# A helical minibinder against a Flavobacteriales RNA-binding protein

A phenylalanine on a target helix lay at the heart of this site, within reach of both helices of the starting 63-residue minibinder. The target was an RNA-binding protein from Flavobacteriales, possibly a single domain of it.

Target sequence: MNKRGELKKISTIIDDVFSQKHFRIGIDNLKVQEAWIKTMGENIQKYTYKVIYKKGILYVKLKSSVLKEELTFEKTKVIKLINEELGKEYLKDLVIS

Starting binder sequence: SVRRALRKYRRALRALEKFLREIEEEPDADISPEEYRELRVVRRALKMTIRILEEELEEEEAQ

Structure prediction before any mutation:
Amino acid sequence: MNKRGELKKISTIIDDVFSQKHFRIGIDNLKVQEAWIKTMGENIQKYTYKVIYKKGILYVKLKSSVLKEELTFEKTKVIKLINEELGKEYLKDLVIS
Amino acid sequence: SVRRALRKYRRALRALEKFLREIEEEPDADISPEEYRELRVVRRALKMTIRILEEELEEEEAQ
């Protein structure tokens, strides 16, 4: 089977997955994670262990205690910048650990 | 159910990963760069969805 035929089969599987309500959780997570990277920059991403978004809260685990303190102090500004990048009020809170 | 959805998502992820690996190994694959990038986004979304649902099941069972 050529790659175009295989792509069509894969696309059918993907469309079926997209019809599932649970898949939106993954999509929203990717959007928020991309906004984190774009807003904070690659240097901060280098020190980031984990970024996960659920129920309006962005959970970020950082490698650097200095960066944790700085971003916690600027928490409200960070939330605003990420939501502006997303064009929507995705984040209600930011939890840095 | 969450378990049924997980089985479907894991199957889809396996199929997608196999397809992506085959494309990456073929320099003349008839798949555009745009299509390739879109499939990689879907792969990441599937992985994230699966992780979140697995964590939810663990929380429910630990209740």

Every structure here was predicted, and every effect on binding was computed from those models rather than measured. Each step made several substitutions together in the binder, starting from the best design so far.

## The central patch and its flanks

Step 1 put tryptophan in place of Tyr9, lysine in place of Phe19 and phenylalanine in place of Ala45, a change predicted to hurt binding. Tyr9, on the binder's first helix, and Ala45, on its second, had both met target Phe23, while Phe19 had covered target Leu7 and Ile10. Crowding, or charge on a nonpolar surface, could explain the loss, but the variant had no reliable pose to inspect.

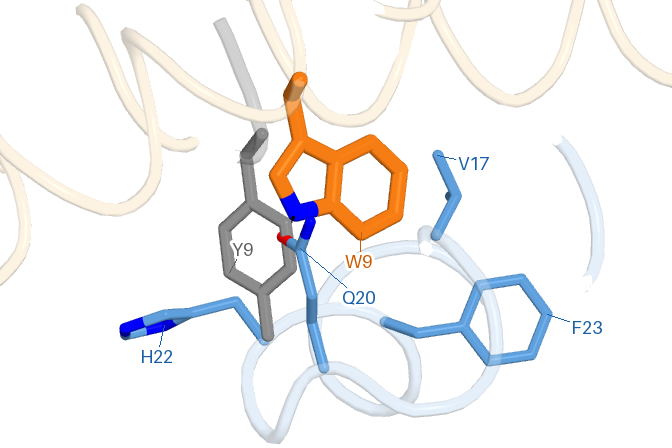
Tryptophan (orange) in place of Tyr9 (gray), with target Val17, Gln20, His22 and Phe23 (blue). These views use one predicted model apiece and draw its polar contacts as dashes; the text goes by what most predictions agree on, which may be fewer bonds.

Step 2 tried methionine in place of Ala5, serine in place of Tyr9 and tyrosine in place of Leu16, and predicted binding moved downward. Ala5 and Leu16 had only grazed the target, whereas Tyr9 had rested against its Val17, Gln20 and His22. Serine may have been too small for that surface, though the new contacts were uncertain.

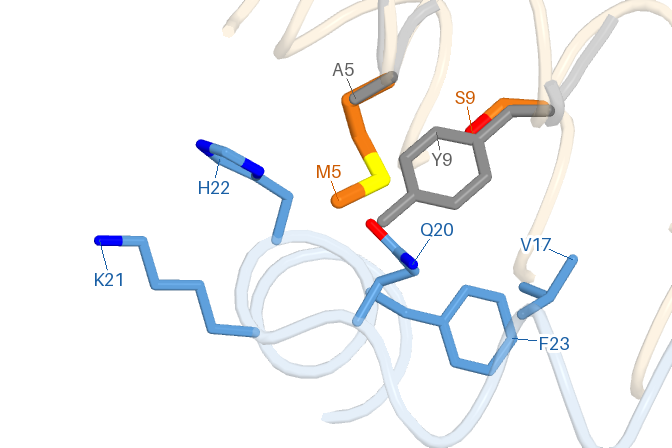
Serine in place of Tyr9 and methionine in place of Ala5, overlaid on the earlier pose near target Val17 and His22.

In step 3, tyrosine in place of both Glu26 and Glu56, with tryptophan in place of Leu46, made a poorer predicted binder. The glutamates had been marginal contacts, but Leu46 had sat against target Val17 and Phe23. An indole was perhaps too bulky there, although no dependable pose confirmed it.

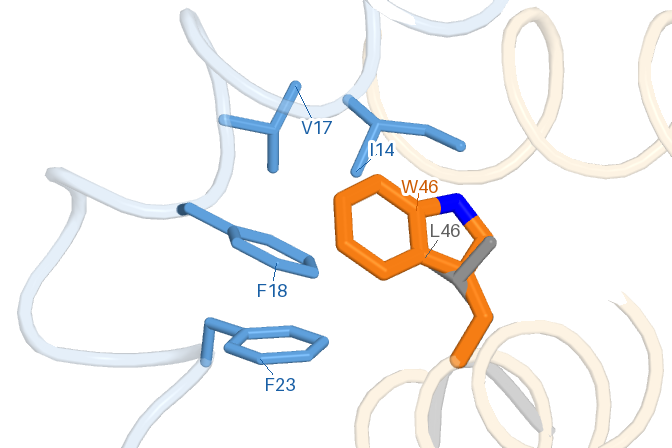
Tryptophan in place of Leu46, with target Ile14, Val17, Phe18 and Phe23.

Step 4 used threonine in place of Lys8, leucine in place of Ala12 and phenylalanine in place of Leu16, and modelled affinity was compromised. Threonine could not reproduce the salt bridge from Lys8 to target Asp16. Whether the larger residues fitted beside target Ile10, Ile13 and Val17 remained unresolved.

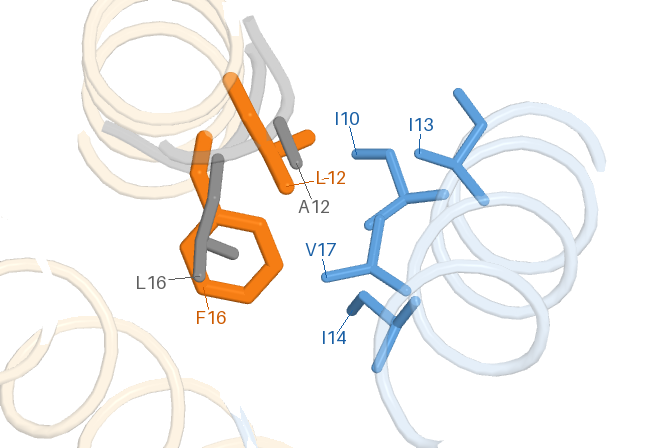
Leucine in place of Ala12 and phenylalanine in place of Leu16, with target Ile10, Ile13, Ile14 and Val17.

In step 5, lysine in place of Phe19, methionine in place of Ala45 and glutamine in place of Met48 shifted predicted binding unfavorably. Met48 had lain across target Gly26, Asn29 and Ile52. The variant could not be placed with confidence, but making binder positions 19 and 48 polar plausibly cost hydrophobic contact.

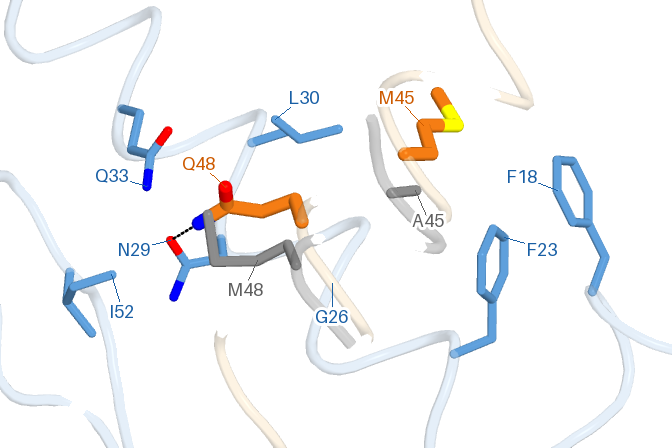
Methionine in place of Ala45 and glutamine in place of Met48, with target Phe23, Gly26, Asn29 and Leu30.

Step 6 put histidine in place of Tyr9, alanine in place of Val41 and leucine in place of Ala45, a change computed to be roughly neutral for binding. Val41 had only brushed target Leu30, and Ala45 had met target Phe23 and Leu30. Keeping a ring at position 9 and a nonpolar residue at 45 may have sufficed, though the pose was uncertain. The substitutions were not kept.

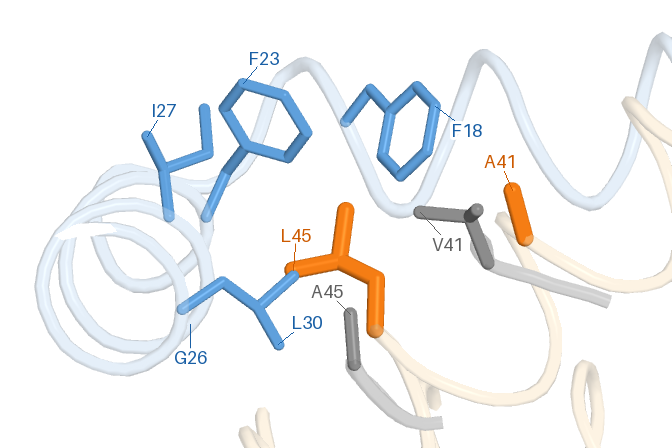
Leucine in place of Ala45 and alanine in place of Val41, with target Phe23, Ile27 and Leu30.

## The target's first helix and the outlying lysines

Step 7 tried tyrosine in place of Phe19, phenylalanine in place of Leu46 and methionine in place of Glu55, and predicted binding went down. The salt bridge from Glu55 to target Lys50 was forfeited. A hydroxyl near target Leu7 or a ring near target Phe23 might also have fitted badly, but the model was too uncertain to tell.

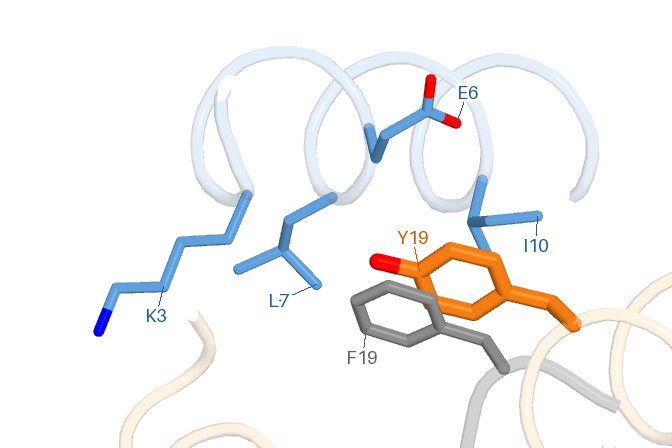
Tyrosine in place of Phe19, with target Lys3, Glu6, Leu7 and Ile10.

In step 8, leucine in place of Phe19, tyrosine in place of Thr49 and glutamine in place of Glu59 gave a binder expected to be weaker. Thr49 had hydrogen-bonded to the backbone of target Gly26, and Glu59 had paired with target Lys54. With no trustworthy pose, crowding at position 49, lost charge at 59 and reduced coverage at 19 all remained possible causes.

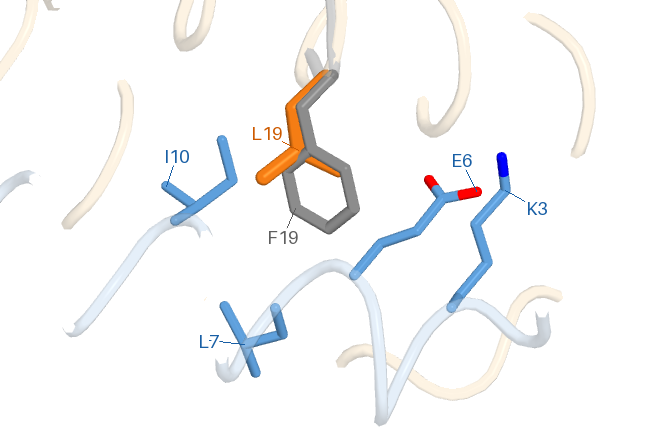
Leucine in place of Phe19, overlaid on the earlier pose near target Leu7 and Ile10.

Step 9 used histidine in place of Phe19 and alanine in place of Glu56, and predicted affinity suffered. The new contacts were unresolved. Since Glu56 had scarcely reached target Ile25, the likelier cause was the smaller, more polar ring offered to target Leu7 and Ile10.

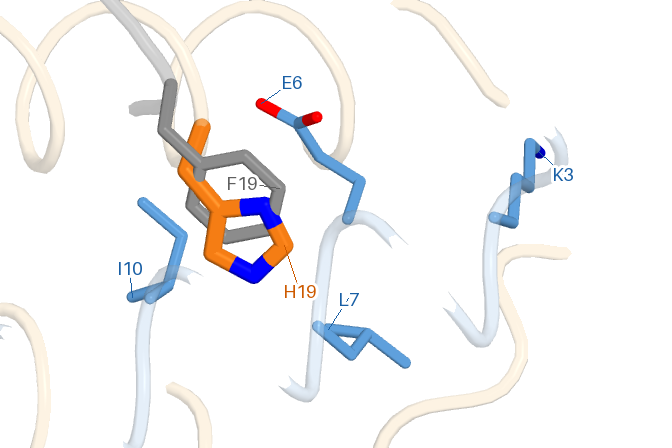
Histidine in place of Phe19, with target Lys3, Glu6, Leu7 and Ile10.

## The surface around target Phe23 and Leu30

In step 10, arginine in place of Glu22, tyrosine in place of Arg44 and histidine in place of Thr49 shifted modelled binding unfavorably. Glu22 had formed a salt bridge with target Lys3, which arginine would tend to repel. Arg44 and Thr49 had leaned on target Leu30 and Phe23 respectively, and where the new rings settled was unclear.

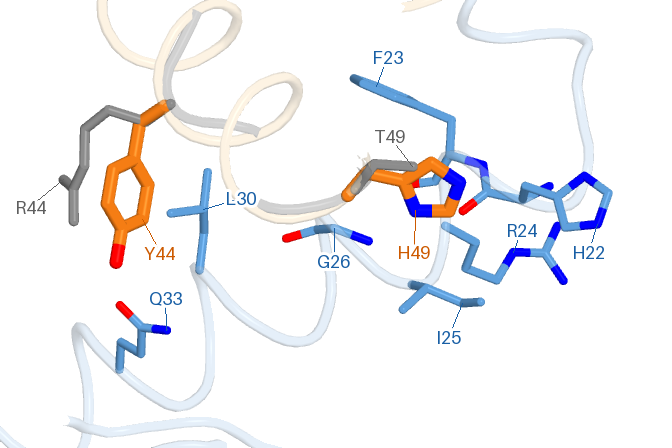
Histidine in place of Thr49 and tyrosine in place of Arg44, overlaid on the earlier pose near target Phe23, Gly26 and Leu30.

Step 11 put tryptophan in place of Arg44 and asparagine in place of Ala45, which was predicted to hurt binding. Both original residues had touched target Leu30. No firm pose emerged, but an amide may have suited this nonpolar patch poorly, or the indole may have lacked room.

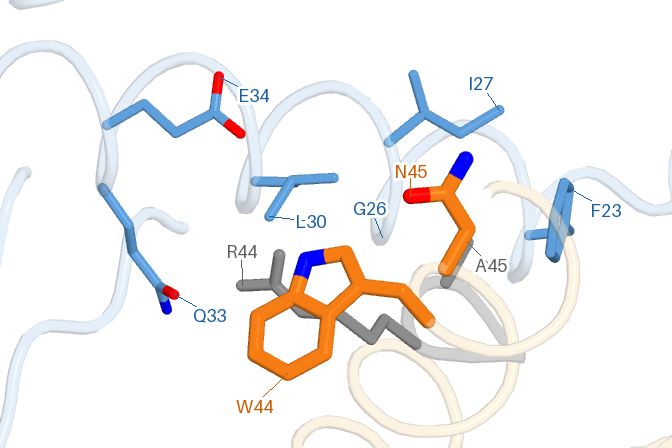
Asparagine in place of Ala45 and tryptophan in place of Arg44, with target Phe23, Ile27, Leu30 and Glu34.

Step 12 tried phenylalanine in place of Tyr9, methionine in place of Leu46 and aspartate in place of Glu59, and predicted binding moved in neither direction. Each substitution preserved the general chemistry of its position. Although the pose was unreliable, the result suggested that the tyrosine's hydrogen bond to the backbone of target Phe23 was dispensable.

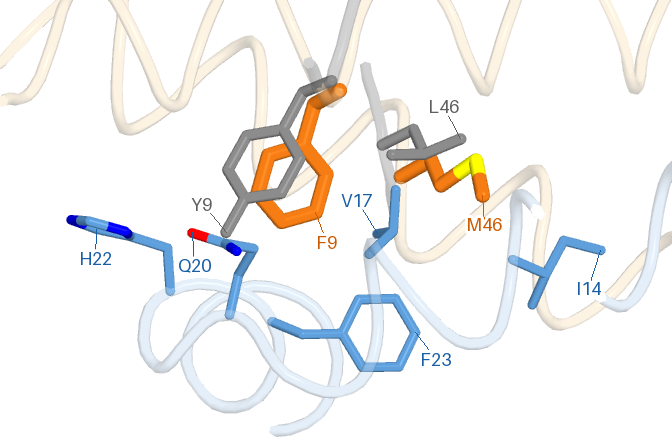
Phenylalanine in place of Tyr9 and methionine in place of Leu46, with target Val17, His22 and Phe23.

In step 13, arginine in place of Lys18, proline in place of Ala29 and isoleucine in place of Val42 made an about equivalent predicted binder. The first two positions had made little or no target contact. Isoleucine could presumably stand in for valine against target Ile14 and Phe18, though its placement was uncertain. The starting sequence remained the best design so far.

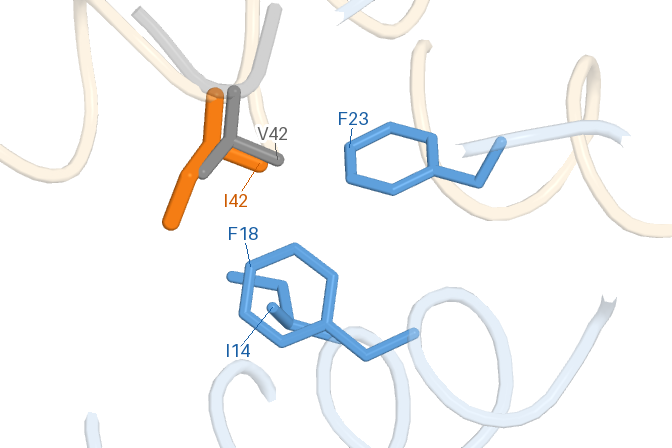
Isoleucine in place of Val42, with target Ile14, Phe18 and Phe23.

## Target Gly26 and the neighboring strands

Step 14 used serine in place of Met48, valine in place of Ile52 and glutamine in place of Glu56, and predicted affinity improved. Where methionine had simply rested on the surface, Ser48 hydrogen-bonded to target Asn29 and the backbone of target Gly26 and Leu30. Glycine leaves a helix backbone accessible, which may explain why a short polar side chain suited this spot.

Binder Val52 retained the contact with target Ile25 and added Asn29, while Gln56 made no steady contact. Elsewhere, binder Glu55 reached target Ile52, and binder Thr49 lost its hydrogen bond to target Gly26. All three substitutions were carried forward.

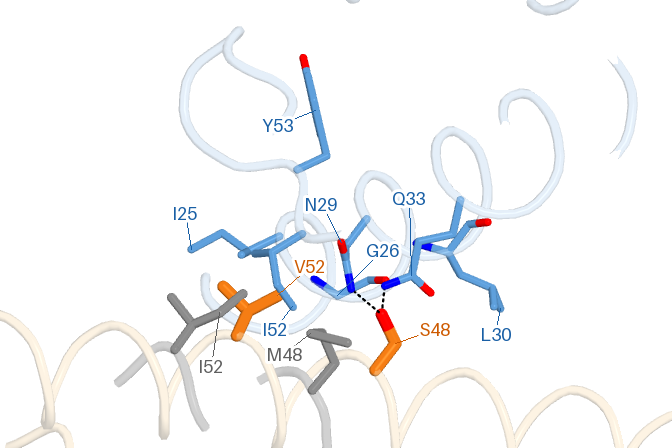
Serine in place of Met48 and valine in place of binder Ile52, with target Ile25, Gly26, Asn29 and Leu30.

In step 15, histidine in place of Tyr9, leucine in place of Ala45 and phenylalanine in place of Glu55 shifted predicted binding favorably. His9 kept the ring contacts with target Val17 and His22. Ala45 had by now only skimmed the target, whereas leucine settled against its Phe23, Ile27 and Leu30. Phe55 gave up the salt bridge to target Lys50 and lay on target Ile52 and Tyr59 in the strands.

Broader hydrophobic contact was a plausible explanation. The same histidine and leucine had been part of neutral step 6, so the gain may have depended on Phe55, on retaining Val41 or on the substitutions of step 14. This became the best design so far.

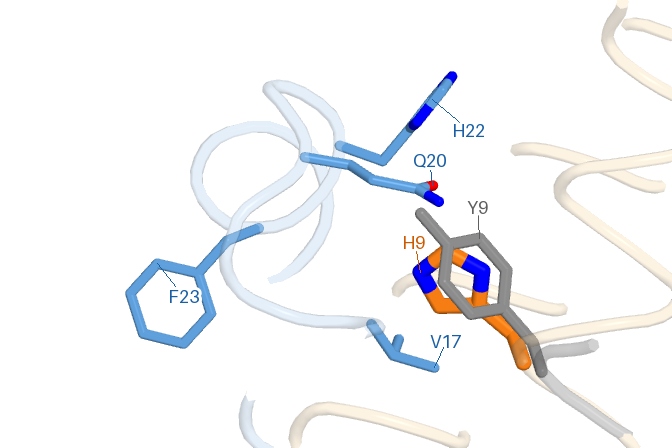
Histidine in place of Tyr9, with target Val17, Gln20, His22 and Phe23.

Step 16 put arginine in place of Glu25, alanine in place of Leu45 and glutamine in place of Ser48, a change predicted to hurt binding severely. Binder Glu25 had lacked a steady partner, so the damage probably came from removing the leucine's packing, the serine's close hydrogen bonds, or both. The variant had no reliable pose and was dropped.

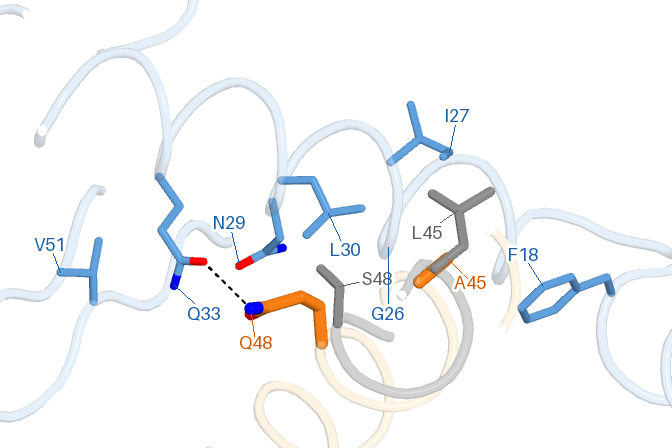
Alanine in place of Leu45 and glutamine in place of Ser48, with target Gly26, Ile27, Asn29 and Leu30.

## Target Ile10, Ile13 and the Phe18 loop

Step 17 tried tyrosine in place of Ala15 and glutamate in place of Leu46, and predicted binding moved upward. Alanine had hardly reached target Ile10 and Ile13, while tyrosine covered both along with Lys9, plausibly filling a gap. Glu46 touched target Phe18 as leucine had, so its contacts revealed no benefit from the charge.

Binder His9 gained contact with target Phe18 and a hydrogen bond to target His22, while binder Val42 lost touch with Phe18. Both substitutions were kept.

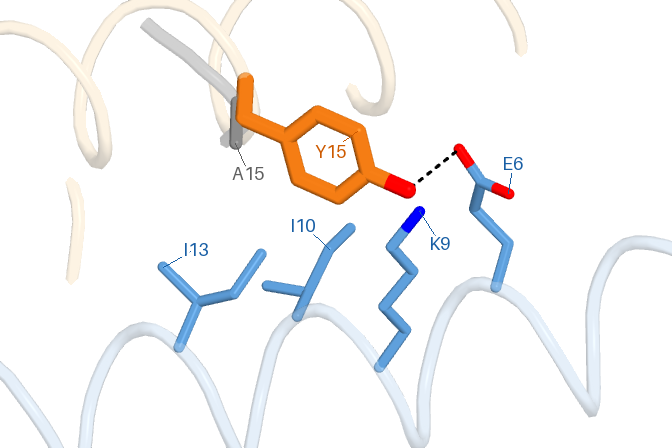
Tyrosine in place of Ala15, with target Glu6, Lys9, Ile10 and Ile13.

## The whole interface

The best design overall combined steps 14, 15 and 17, and was predicted to bind far better than the start, with a confidently modelled interface.

Final binder sequence: SVRRALRKHRRALRYLEKFLREIEEEPDADISPEEYRELRVVRRLEKSTIRVLEFQLEEEEAQ

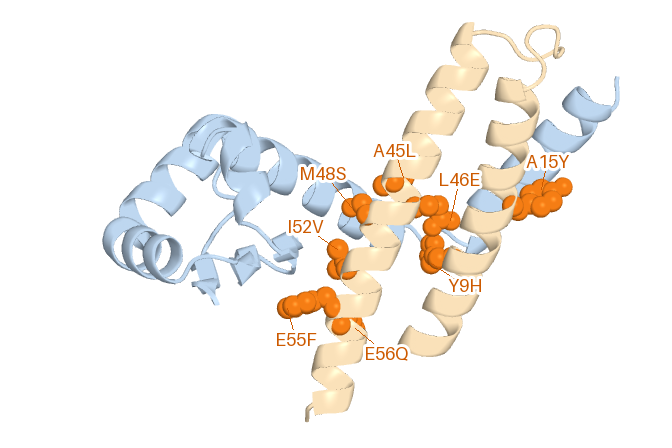
The final complex, with the target pale blue, the binder pale orange and side chains that differ from the start as orange spheres.

The predictions favored rings on the binder's first helix: His9 against target Val17, Phe18 and His22, Tyr15 over target Ile10 and Ile13, and Phe19 over target Leu7 and Ile10. On the second helix they favored an aliphatic Leu45 against target Phe23 and Ile27, small hydroxyl-bearing Ser48 and Thr49 against the target backbone, a compact Val52 by target Ile25, and an aromatic Phe55 on the strands. At the edges, binder glutamates paired with target Lys3, Arg4, Lys50 and Lys54, and binder Arg44 with target Glu34.

No substitution was tested alone, so these preferences were inferred from combinations. On that evidence, the predictions favored keeping binder Phe19 and avoiding serine or tryptophan at position 9, glutamine at 48, and aromatic rings at 44, 45, 46 and 49.